The starting design was a minibinder of 71 residues, made of two helices joined by a short loop. It lay against a sensor histidine kinase from Gammaproteobacteria, represented here by what may be a single domain.

Target sequence: REDDNIDLTQALKNLTEGVPGLDIHLELPPRFGVDDPKRAQVLLRCAQEIITNTVRHAGARNLWLRFERSADRQMIVHARDDGHGATQVRQGNGLTGMRERLAQFGGRLDIHTGKGRGFALDASLPLESRA

Starting design: SETERKYDEQLRKMRALKREAAKPGLSIEERVKYIDKLPPYVVKILFLAHAIRKERRAARKKFEKKTGISN

Backbone model:
């Protein structure tokens, strides 16, 4: 962890605490920071979009949200809720926007759901620009 | 400091939005409307917190130079 990194820990806590009707179980890596303000904002926007989608999911009372840093210098986001899920993933404006923001940095977004299985989301954000 | 005052102000505004989102009787879409207003405040709080951390680091270094005491 570098002293000049933007620490995201409290921002994620501010975003996830006190969401009405939803218990958010947040797991963060030990040195949760990035050196790029644009990437910091992408991560916060992704977290917000995940929360908004979960609030809209029928029957969701819990969201498990985990951030981890991968060995190949990516920030990985894992999200899962305990809602009813859906037979197919619907691309709302929020999910489309999240995919586009991640793609600007070479990141990816995968969504998995099934009727009665809740929603699961895996996202990646490269922390370094590729040459 | 002025940065800390601004941080506290944005935190109060964020908490006020959360209270609005928690009011009984809101539809899901009304609740989402308030939740969607949070990101600008969370972003401001993020960068204000980062600035506060830098200010505290600089003050600690100045204290260490003056006194020879490390924190």
């Amino acid at each position: 962890r570098e002293d000049d990194n933007i620490d995201l820990t409290q921002a994620l806590k501010n975003l996830t605490e006190g969401v009405p009707g939803l218990d958010i179980h947040l797991e963060l890596p030990p040195r949760f920071g990035v050196d790029d303000p644009k990437r910091a904002q992408v991560l916060l926007r992704c977290a917000q979009e995940i929360i908004t989608n979960t609030v809209r999911h029928a029957g969701a009372r819990n969201l498990w949200l985990r951030f981890e840093r991968s060995a190949d210098r990516q920030m990985i986001v894992h999200a899962r809720d305990d809602g009813h899920g859906a037979t197919q993933v619907r691309q709302g404006n929020g999910l489309t926007g999240m995919r586009e923001r991640l793609a600007q940095f070479g990141g990816r977004l995968d969504i998995h759901t099934g009727k009665g299985r809740g929603f699961a989301l895996d996202a990646s954000l490269p922390l370094e620009s590729r040459a | 400091s002025e940065t800390e005052r601004k941080y506290d102000e944005q935190l109060r505004k964020m908490r006020a939005l959360k209270r609005e989102a928690a009011k009984p009787g809101l539809s899901i879409e009304e609740r989402v409307k308030y939740i969607d207003k949070l990101p600008p405040y969370v972003v401001k709080i993020l960068f204000l917190a980062h600035a506060i951390r830098k200010e505290r680091r600089a003050a600690r270094k100045k204290f260490e130079k003056k006194t020879g005491i490390s924190n």

The binder's long second helix supplied most of the interface. Near its beginning, Ile28, Glu29 and Val32 met the target's Arg56. In its middle, Val42, Leu46 and Phe47 covered a largely nonpolar surface that included the target's Ile6, Leu8, Ala11, Leu15 and Pro37. Farther along, Arg53 and Arg57 reached the target's acidic amino terminus. From the first helix, Met14 and Lys18 contacted the target's Asn14.

All the structures and binding effects described here were computed, and none was measured. Each variant was compared with the working design, the best one found up to that point.

Put simply, changing alanine 21 to isoleucine made the binder stick more tightly in the prediction. In the binder's first helix, Ala21 had only grazed Pro20, part of a target loop, whereas the longer isoleucine rested against the proline ring. The binder's Asp36 also gained a hydrogen bond to the target's Gln48. A branched hydrocarbon suits the nonpolar face of proline, and probably filled space that a methyl group had left open. This variant became the working design.

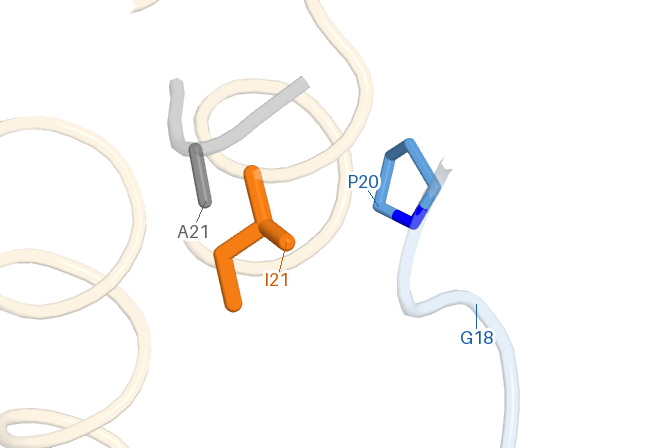
Alanine 21 to isoleucine beside the target's Gly18 and Pro20, with the old side chain in gray, the new one in orange and target residues in blue. Each close-up shows one of several predicted models, with close polar atoms joined by dashes; the description keeps to bonds found in a majority of the models.

In the tyrosine 34 to phenylalanine variant, predicted binding was about as strong as in the working design. Neither ring at this second-helix position kept a lasting contact with the target, so the lost hydroxyl apparently mattered little. Elsewhere, the binder's His50 gained contact with the target's Asp4, and Asp36 lost its bond to Gln48. Tyrosine was retained.

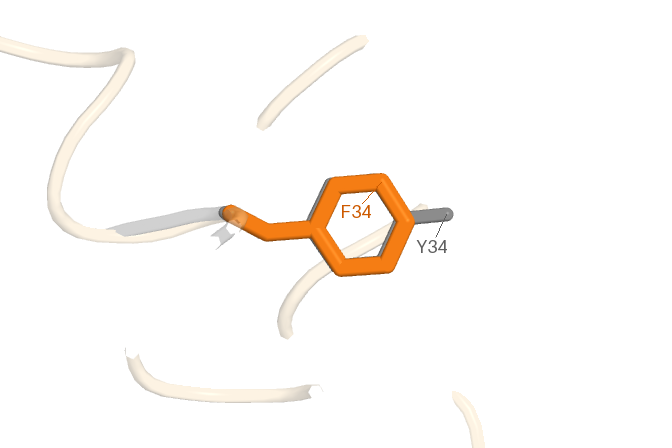
Tyrosine 34 to phenylalanine, with no target residue near enough to draw.

For arginine 57 to lysine, the computed result was essentially no change in binding. Arg57, late in the binder's second helix, had formed a hydrogen bond to the backbone of the target's Asp3 and a salt bridge with Asp4. Lysine only brushed these residues. Either its positive charge was sufficient or these peripheral bonds contributed little. The substitution was set aside.

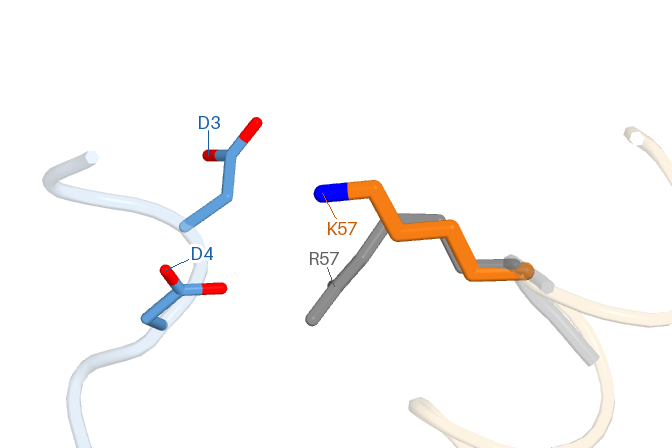
Arginine 57 to lysine near the target's Asp3 and Asp4.

When lysine 66 to alanine was introduced, modelled binding stayed about the same. This position, near the end of the binder's second helix, engaged the target with neither side chain, which probably explains the tolerance. The binder's Val42 lost contact with the target's Asn14 at no evident cost. The working design was unchanged.

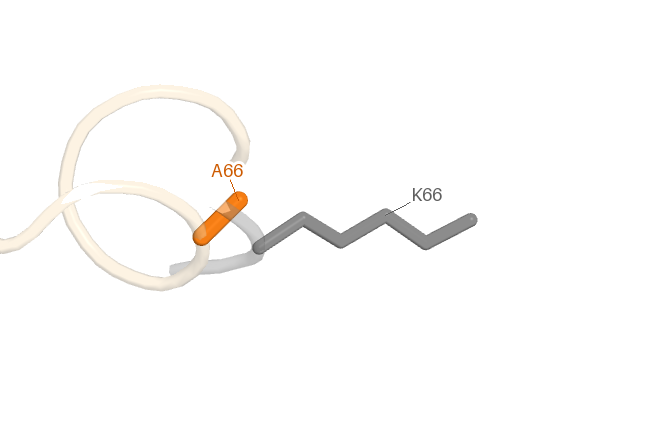
Lysine 66 to alanine, with no target residue within drawing range.

With lysine 18 changed to glutamate, predicted affinity fell sharply. From the binder's first helix, Lys18 had donated hydrogen bonds to the backbone of the target's Asn14 and Glu17, where a helix gives way to a loop. Glutamate made only glancing contact with them. Its carboxylate cannot donate to backbone carbonyls, and its negative charge may also have been unwelcome near Glu17. The binder's Ile28 and Val42 lost contact with Val55 and Asn14, respectively, although Leu46 gained the target's Leu44. Lysine was kept.

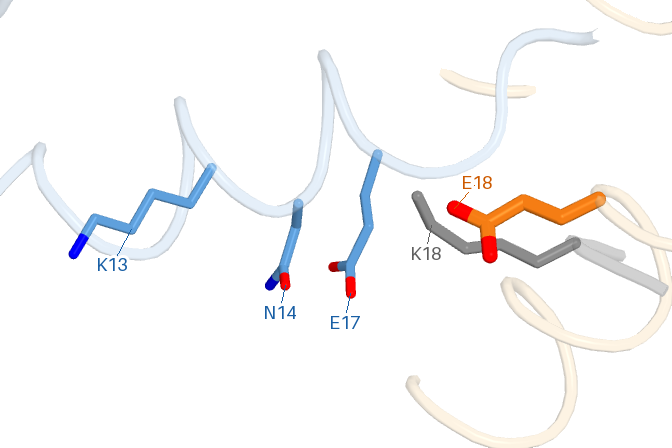
Lysine 18 to glutamate beside the target's Lys13, Asn14 and Glu17.

Changing glutamate 29 to glutamine had no appreciable effect on predicted binding. Early in the binder's second helix, Glu29 had formed a salt bridge with the target's Arg56, and the neutral amide held no lasting contact in its place. Surface salt bridges compete with water and often yield little net benefit, which may have been the case here. Glutamate remained.

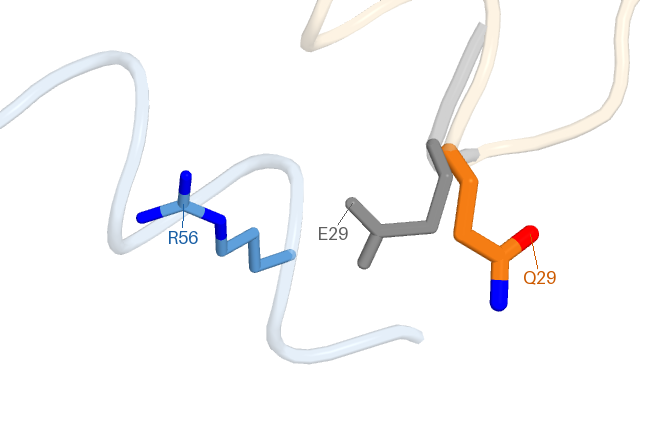
Glutamate 29 to glutamine near the target's Arg56.

Replacing valine 42 with methionine made the binder hold the target less tightly in the model. Val42, midway along the second helix, had sat against the target's Ala11, Asn14 and Leu15. Methionine kept these partners and reached Leu44 as well. The binder's Ile35, Pro39 and His50 also gained contacts, but Ile21 came away from the target's Pro20. The longer side chain may have shifted the binder, and a wider set of contacts evidently did not ensure a better fit. Valine was retained.

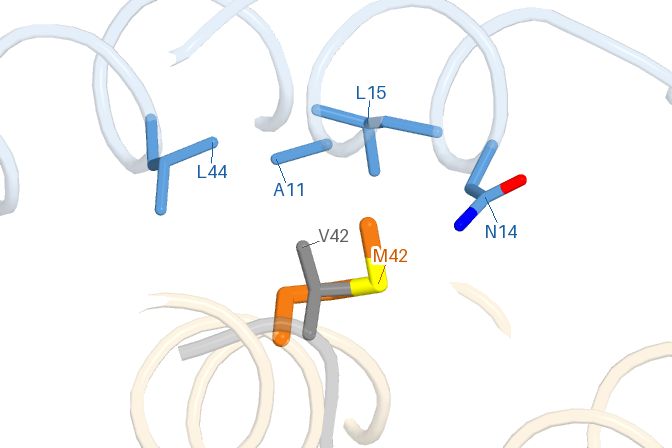
Valine 42 to methionine among the target's Ala11, Asn14, Leu15 and Leu44.

In the phenylalanine 47 to arginine variant, the predicted association was weaker than in the working design. The aromatic ring had extended from the binder's second helix onto the target's Ile6, Pro37 and Gln41, while arginine settled against none of them. A flexible, charged side chain was presumably a poor cover for this mostly nonpolar patch. The binder also lost the contacts of Ile21 with Pro20, Asp36 with Gln48 and Val42 with Asn14. The variant was discarded.

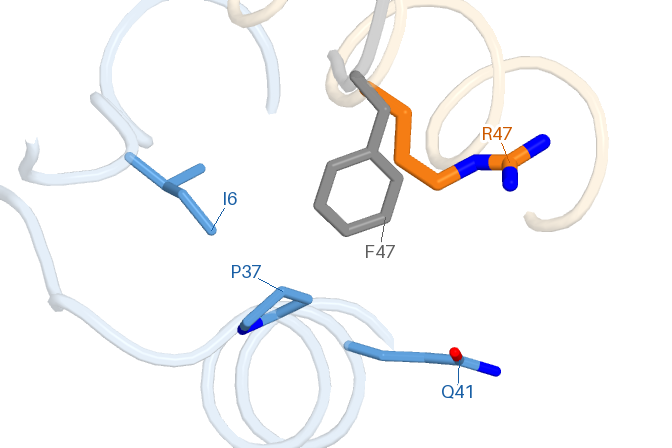
Phenylalanine 47 to arginine near the target's Ile6, Pro37 and Gln41.

The prediction for glutamate 30 to aspartate was that binding stayed level. Neither acid, early in the binder's second helix, had a persistent partner on the target. Shortening the side chain while preserving its charge seemed to leave the interface undisturbed, and the substitution was not adopted.

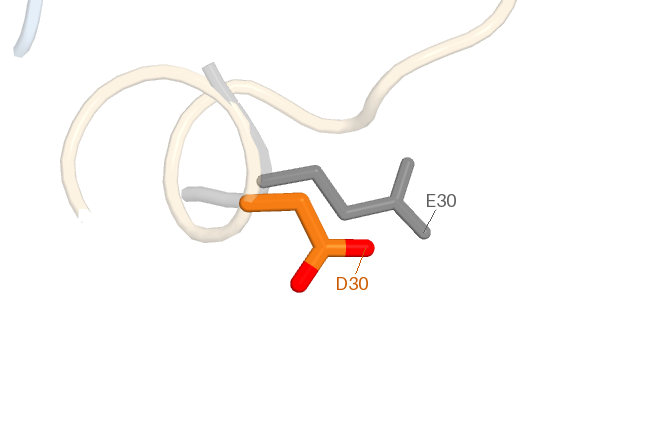
Glutamate 30 to aspartate, with no target residue close enough to show.

When leucine 38 to tyrosine was introduced, computed binding weakened. Leu38, in the binder's second helix, had lain just within reach of the target's Asn14 and Leu15, and tyrosine was similarly loose against Leu15, Gly18 and Gln48. The binder's Ile35 gained contact with Val55, while Asp36 lost Gln48 and Val42 lost Asn14. The bulky ring may have unsettled its neighbors, although the contacts offered no clear explanation. Leucine stayed.

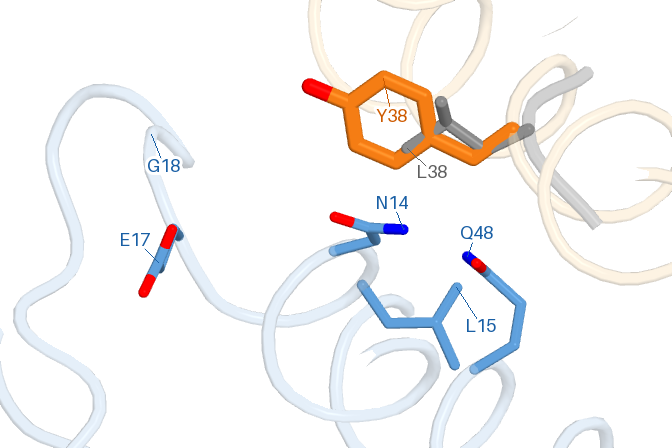
Leucine 38 to tyrosine near the target's Asn14, Leu15, Glu17, Gly18 and Gln48.

With leucine 46 changed to phenylalanine, modelled affinity dropped steeply. Leu46, in the binder's second helix, had nestled among the target's Ile6, Leu8 and Ala11. Phenylalanine touched these and also Ala40 and Leu44, but the neighboring Phe47 lost its hold on Ile6. Farther away, the binder's Ile28 and Asp36 lost contacts, while Ile35 gained Val55 and Arg57 formed a salt bridge with the target's Glu2. The site appeared to select for shape as well as nonpolar character, with the rigid ring fitting poorly. Leucine was kept.

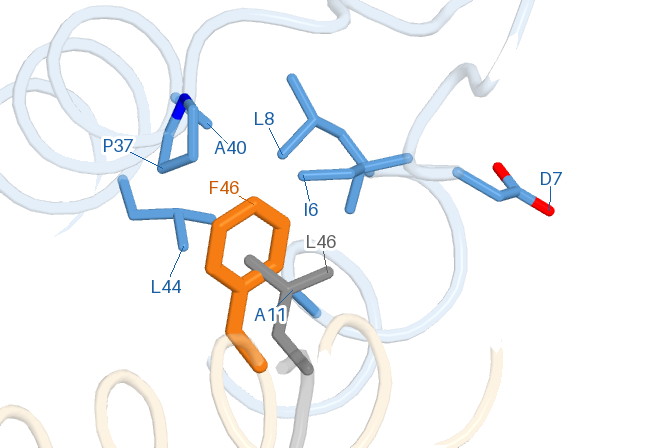
Leucine 46 to phenylalanine among the target's Ile6, Asp7, Leu8, Ala11, Pro37, Ala40 and Leu44.

Changing valine 43 to serine left predicted binding much as it was. Val43, in the binder's second helix, had leaned on the target's Gln41, and the serine hydroxyl formed a hydrogen bond with that residue instead. The binder's His50 also gained a bond to the backbone of Asn5. Glutamine offers both hydrocarbon and a polar amide, so the exchange may have been roughly even. Valine remained in the working design.

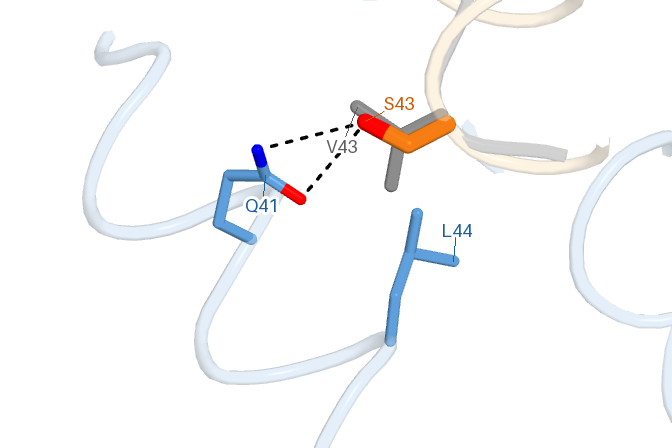
Valine 43 to serine beside the target's Gln41 and Leu44.

Substituting lysine 18 to tyrosine made the binder stick far less tightly in the calculation. The first-helix hydrogen bonds to the backbone of the target's Asn14 and Glu17 disappeared, and the ring merely skimmed Leu15. The binder's Val42 also lost contact with Asn14. Tyrosine can donate a hydrogen bond, but its stiff, uncharged side chain apparently could not stand in for lysine's flexible amine. It was not carried forward.

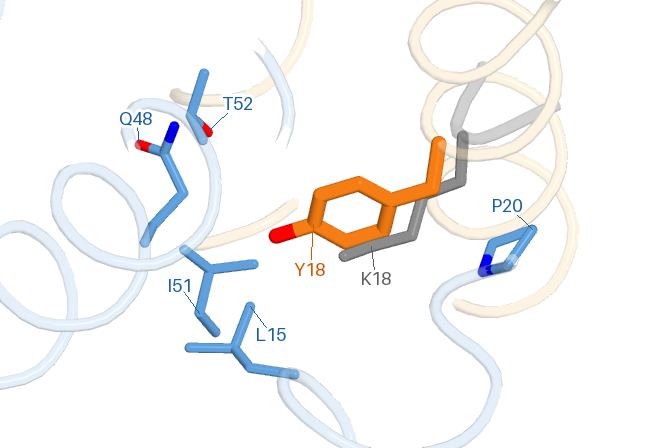
Lysine 18 to tyrosine, with the old binder laid onto the new pose and the target's Leu15, Pro20, Gln48, Ile51 and Thr52 drawn.

In the lysine 18 to alanine variant, predicted binding was much weaker than in the working design. Alanine could not reach the target backbone that lysine had bonded. The binder's Asp36, Val42 and Arg57 also lost interactions, while Ile35 gained contact with Val55. Because alanine adds neither bulk nor negative charge, the simplest reading of all the variants at this position was that lysine's own interactions were needed. Lys18 stayed.

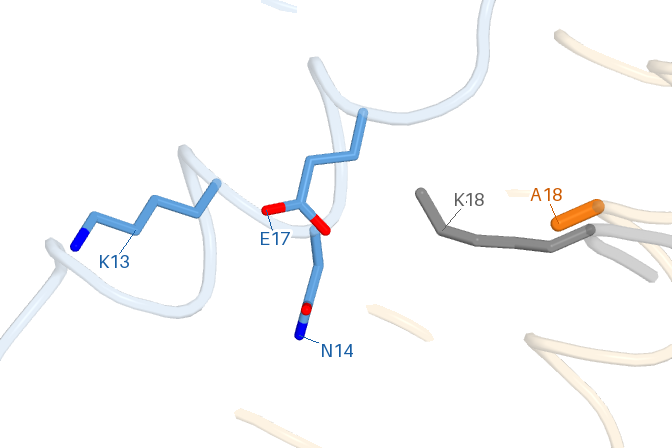
Lysine 18 to alanine near the target's Lys13, Asn14 and Glu17.

For leucine 46 to arginine, the prediction was a large fall in binding. Leucine had fitted against the target's Ile6, Leu8 and Ala11, but with arginine the binder could not be placed reliably, so no new contacts could be assigned. Burying a charge among hydrocarbons is costly. Together with the phenylalanine variant, this suggested a site suited to a moderately sized aliphatic residue, and leucine was retained.

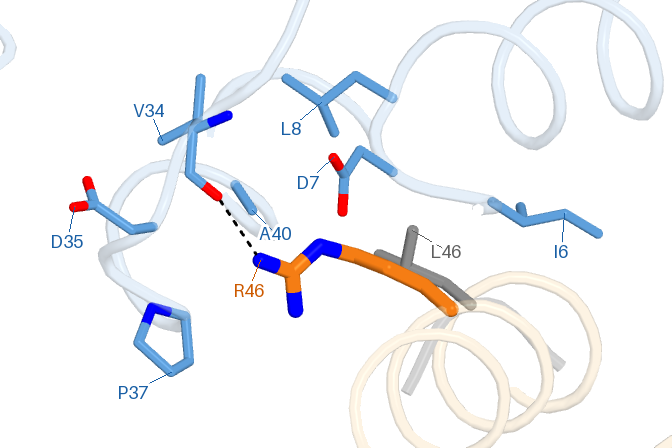
Leucine 46 to arginine, drawn with the target's Ile6, Asp7, Leu8, Val34, Asp35, Pro37 and Ala40.

When arginine 31 to methionine was introduced, expected binding hardly changed. Both side chains, projecting from early in the binder's second helix, lay against the target's Pro20. Methionine probably reproduced the nonpolar contact of arginine's stem, with the charge adding little in this setting. Arginine was kept.

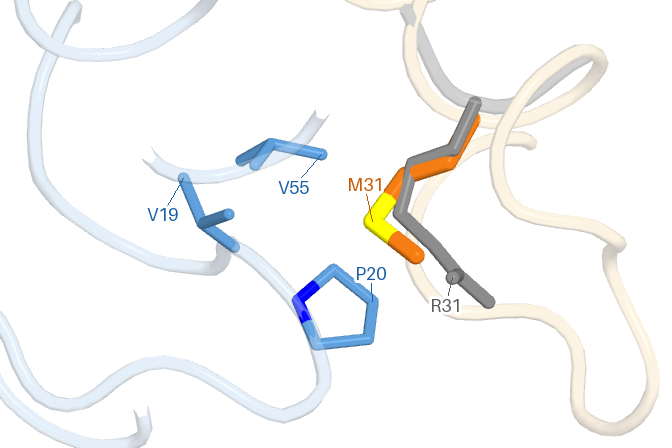
Arginine 31 to methionine near the target's Val19, Pro20 and Val55.

With proline 39 changed to alanine, predicted affinity rose. Both residues sat against the target's Gln48 from within the binder's second helix, and the contact changes lay elsewhere. The binder's Leu26, in the connecting loop, reached the target's Pro20, and Arg31 formed hydrogen bonds to the backbone of Pro20 and Gly21. Meanwhile, Ile28 lost contact with Val55, and Val43 with Gln41. Proline lacks a backbone amide hydrogen and distorts helices, so alanine may have let the helix settle closer to the target loop. This variant became the working design.

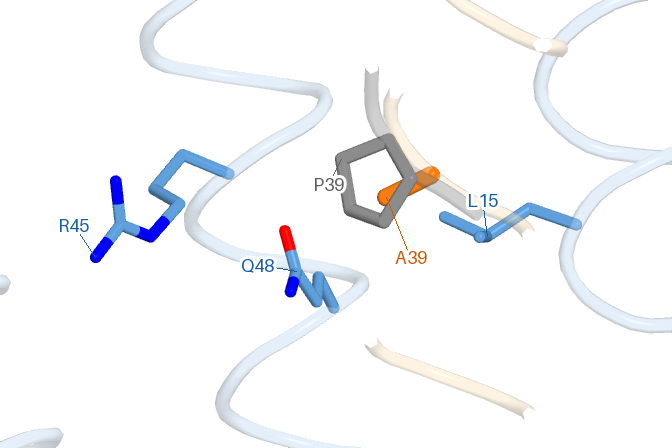
Proline 39 to alanine near the target's Leu15, Arg45 and Gln48.

The best design overall therefore combined alanine 21 to isoleucine with proline 39 to alanine. It was predicted to bind far better than the starting design, and its interface was modelled with confidence.

Final design: SETERKYDEQLRKMRALKREIAKPGLSIEERVKYIDKLAPYVVKILFLAHAIRKERRAARKKFEKKTGISN

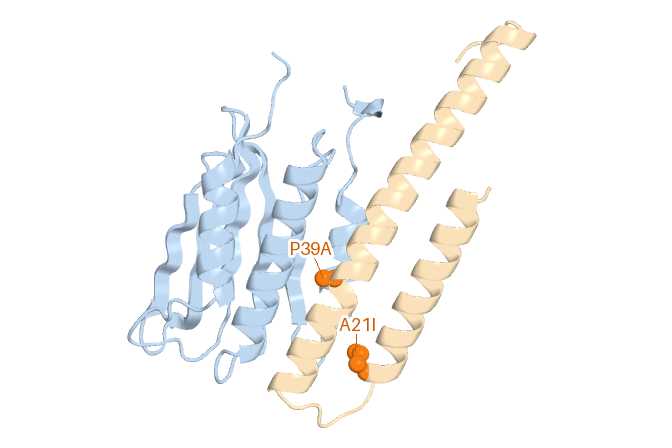
The whole final complex, with the target in pale blue, the binder in pale orange and the side chains that differ from the start as orange spheres.

For this target, the predictions favored a binder anchored by Lys18 and Leu46. Position 18 called for lysine's long, positively charged side chain, bonding to the backbone of the target's Asn14 and Glu17. Position 46 called for leucine against the target's Ile6, Leu8 and Ala11, flanked by a compact valine at 42 and an aromatic ring at 47. The models also preferred isoleucine at 21, on the target's Pro20, and alanine over proline at 39. In the final complex, the binder's Leu26, Arg31 and Tyr34 joined Ile21 around that target loop.

The binder's positions 29, 30, 31, 34, 43, 57 and 66 tolerated the substitutions tried, even where a salt bridge was lost. The predictions argued against glutamate, tyrosine or alanine at 18, arginine at 46 or 47, and added bulk at 38, 42 or 46. At the center of this interface, they favored side chains that matched the available shape over larger ones that touched more of the target.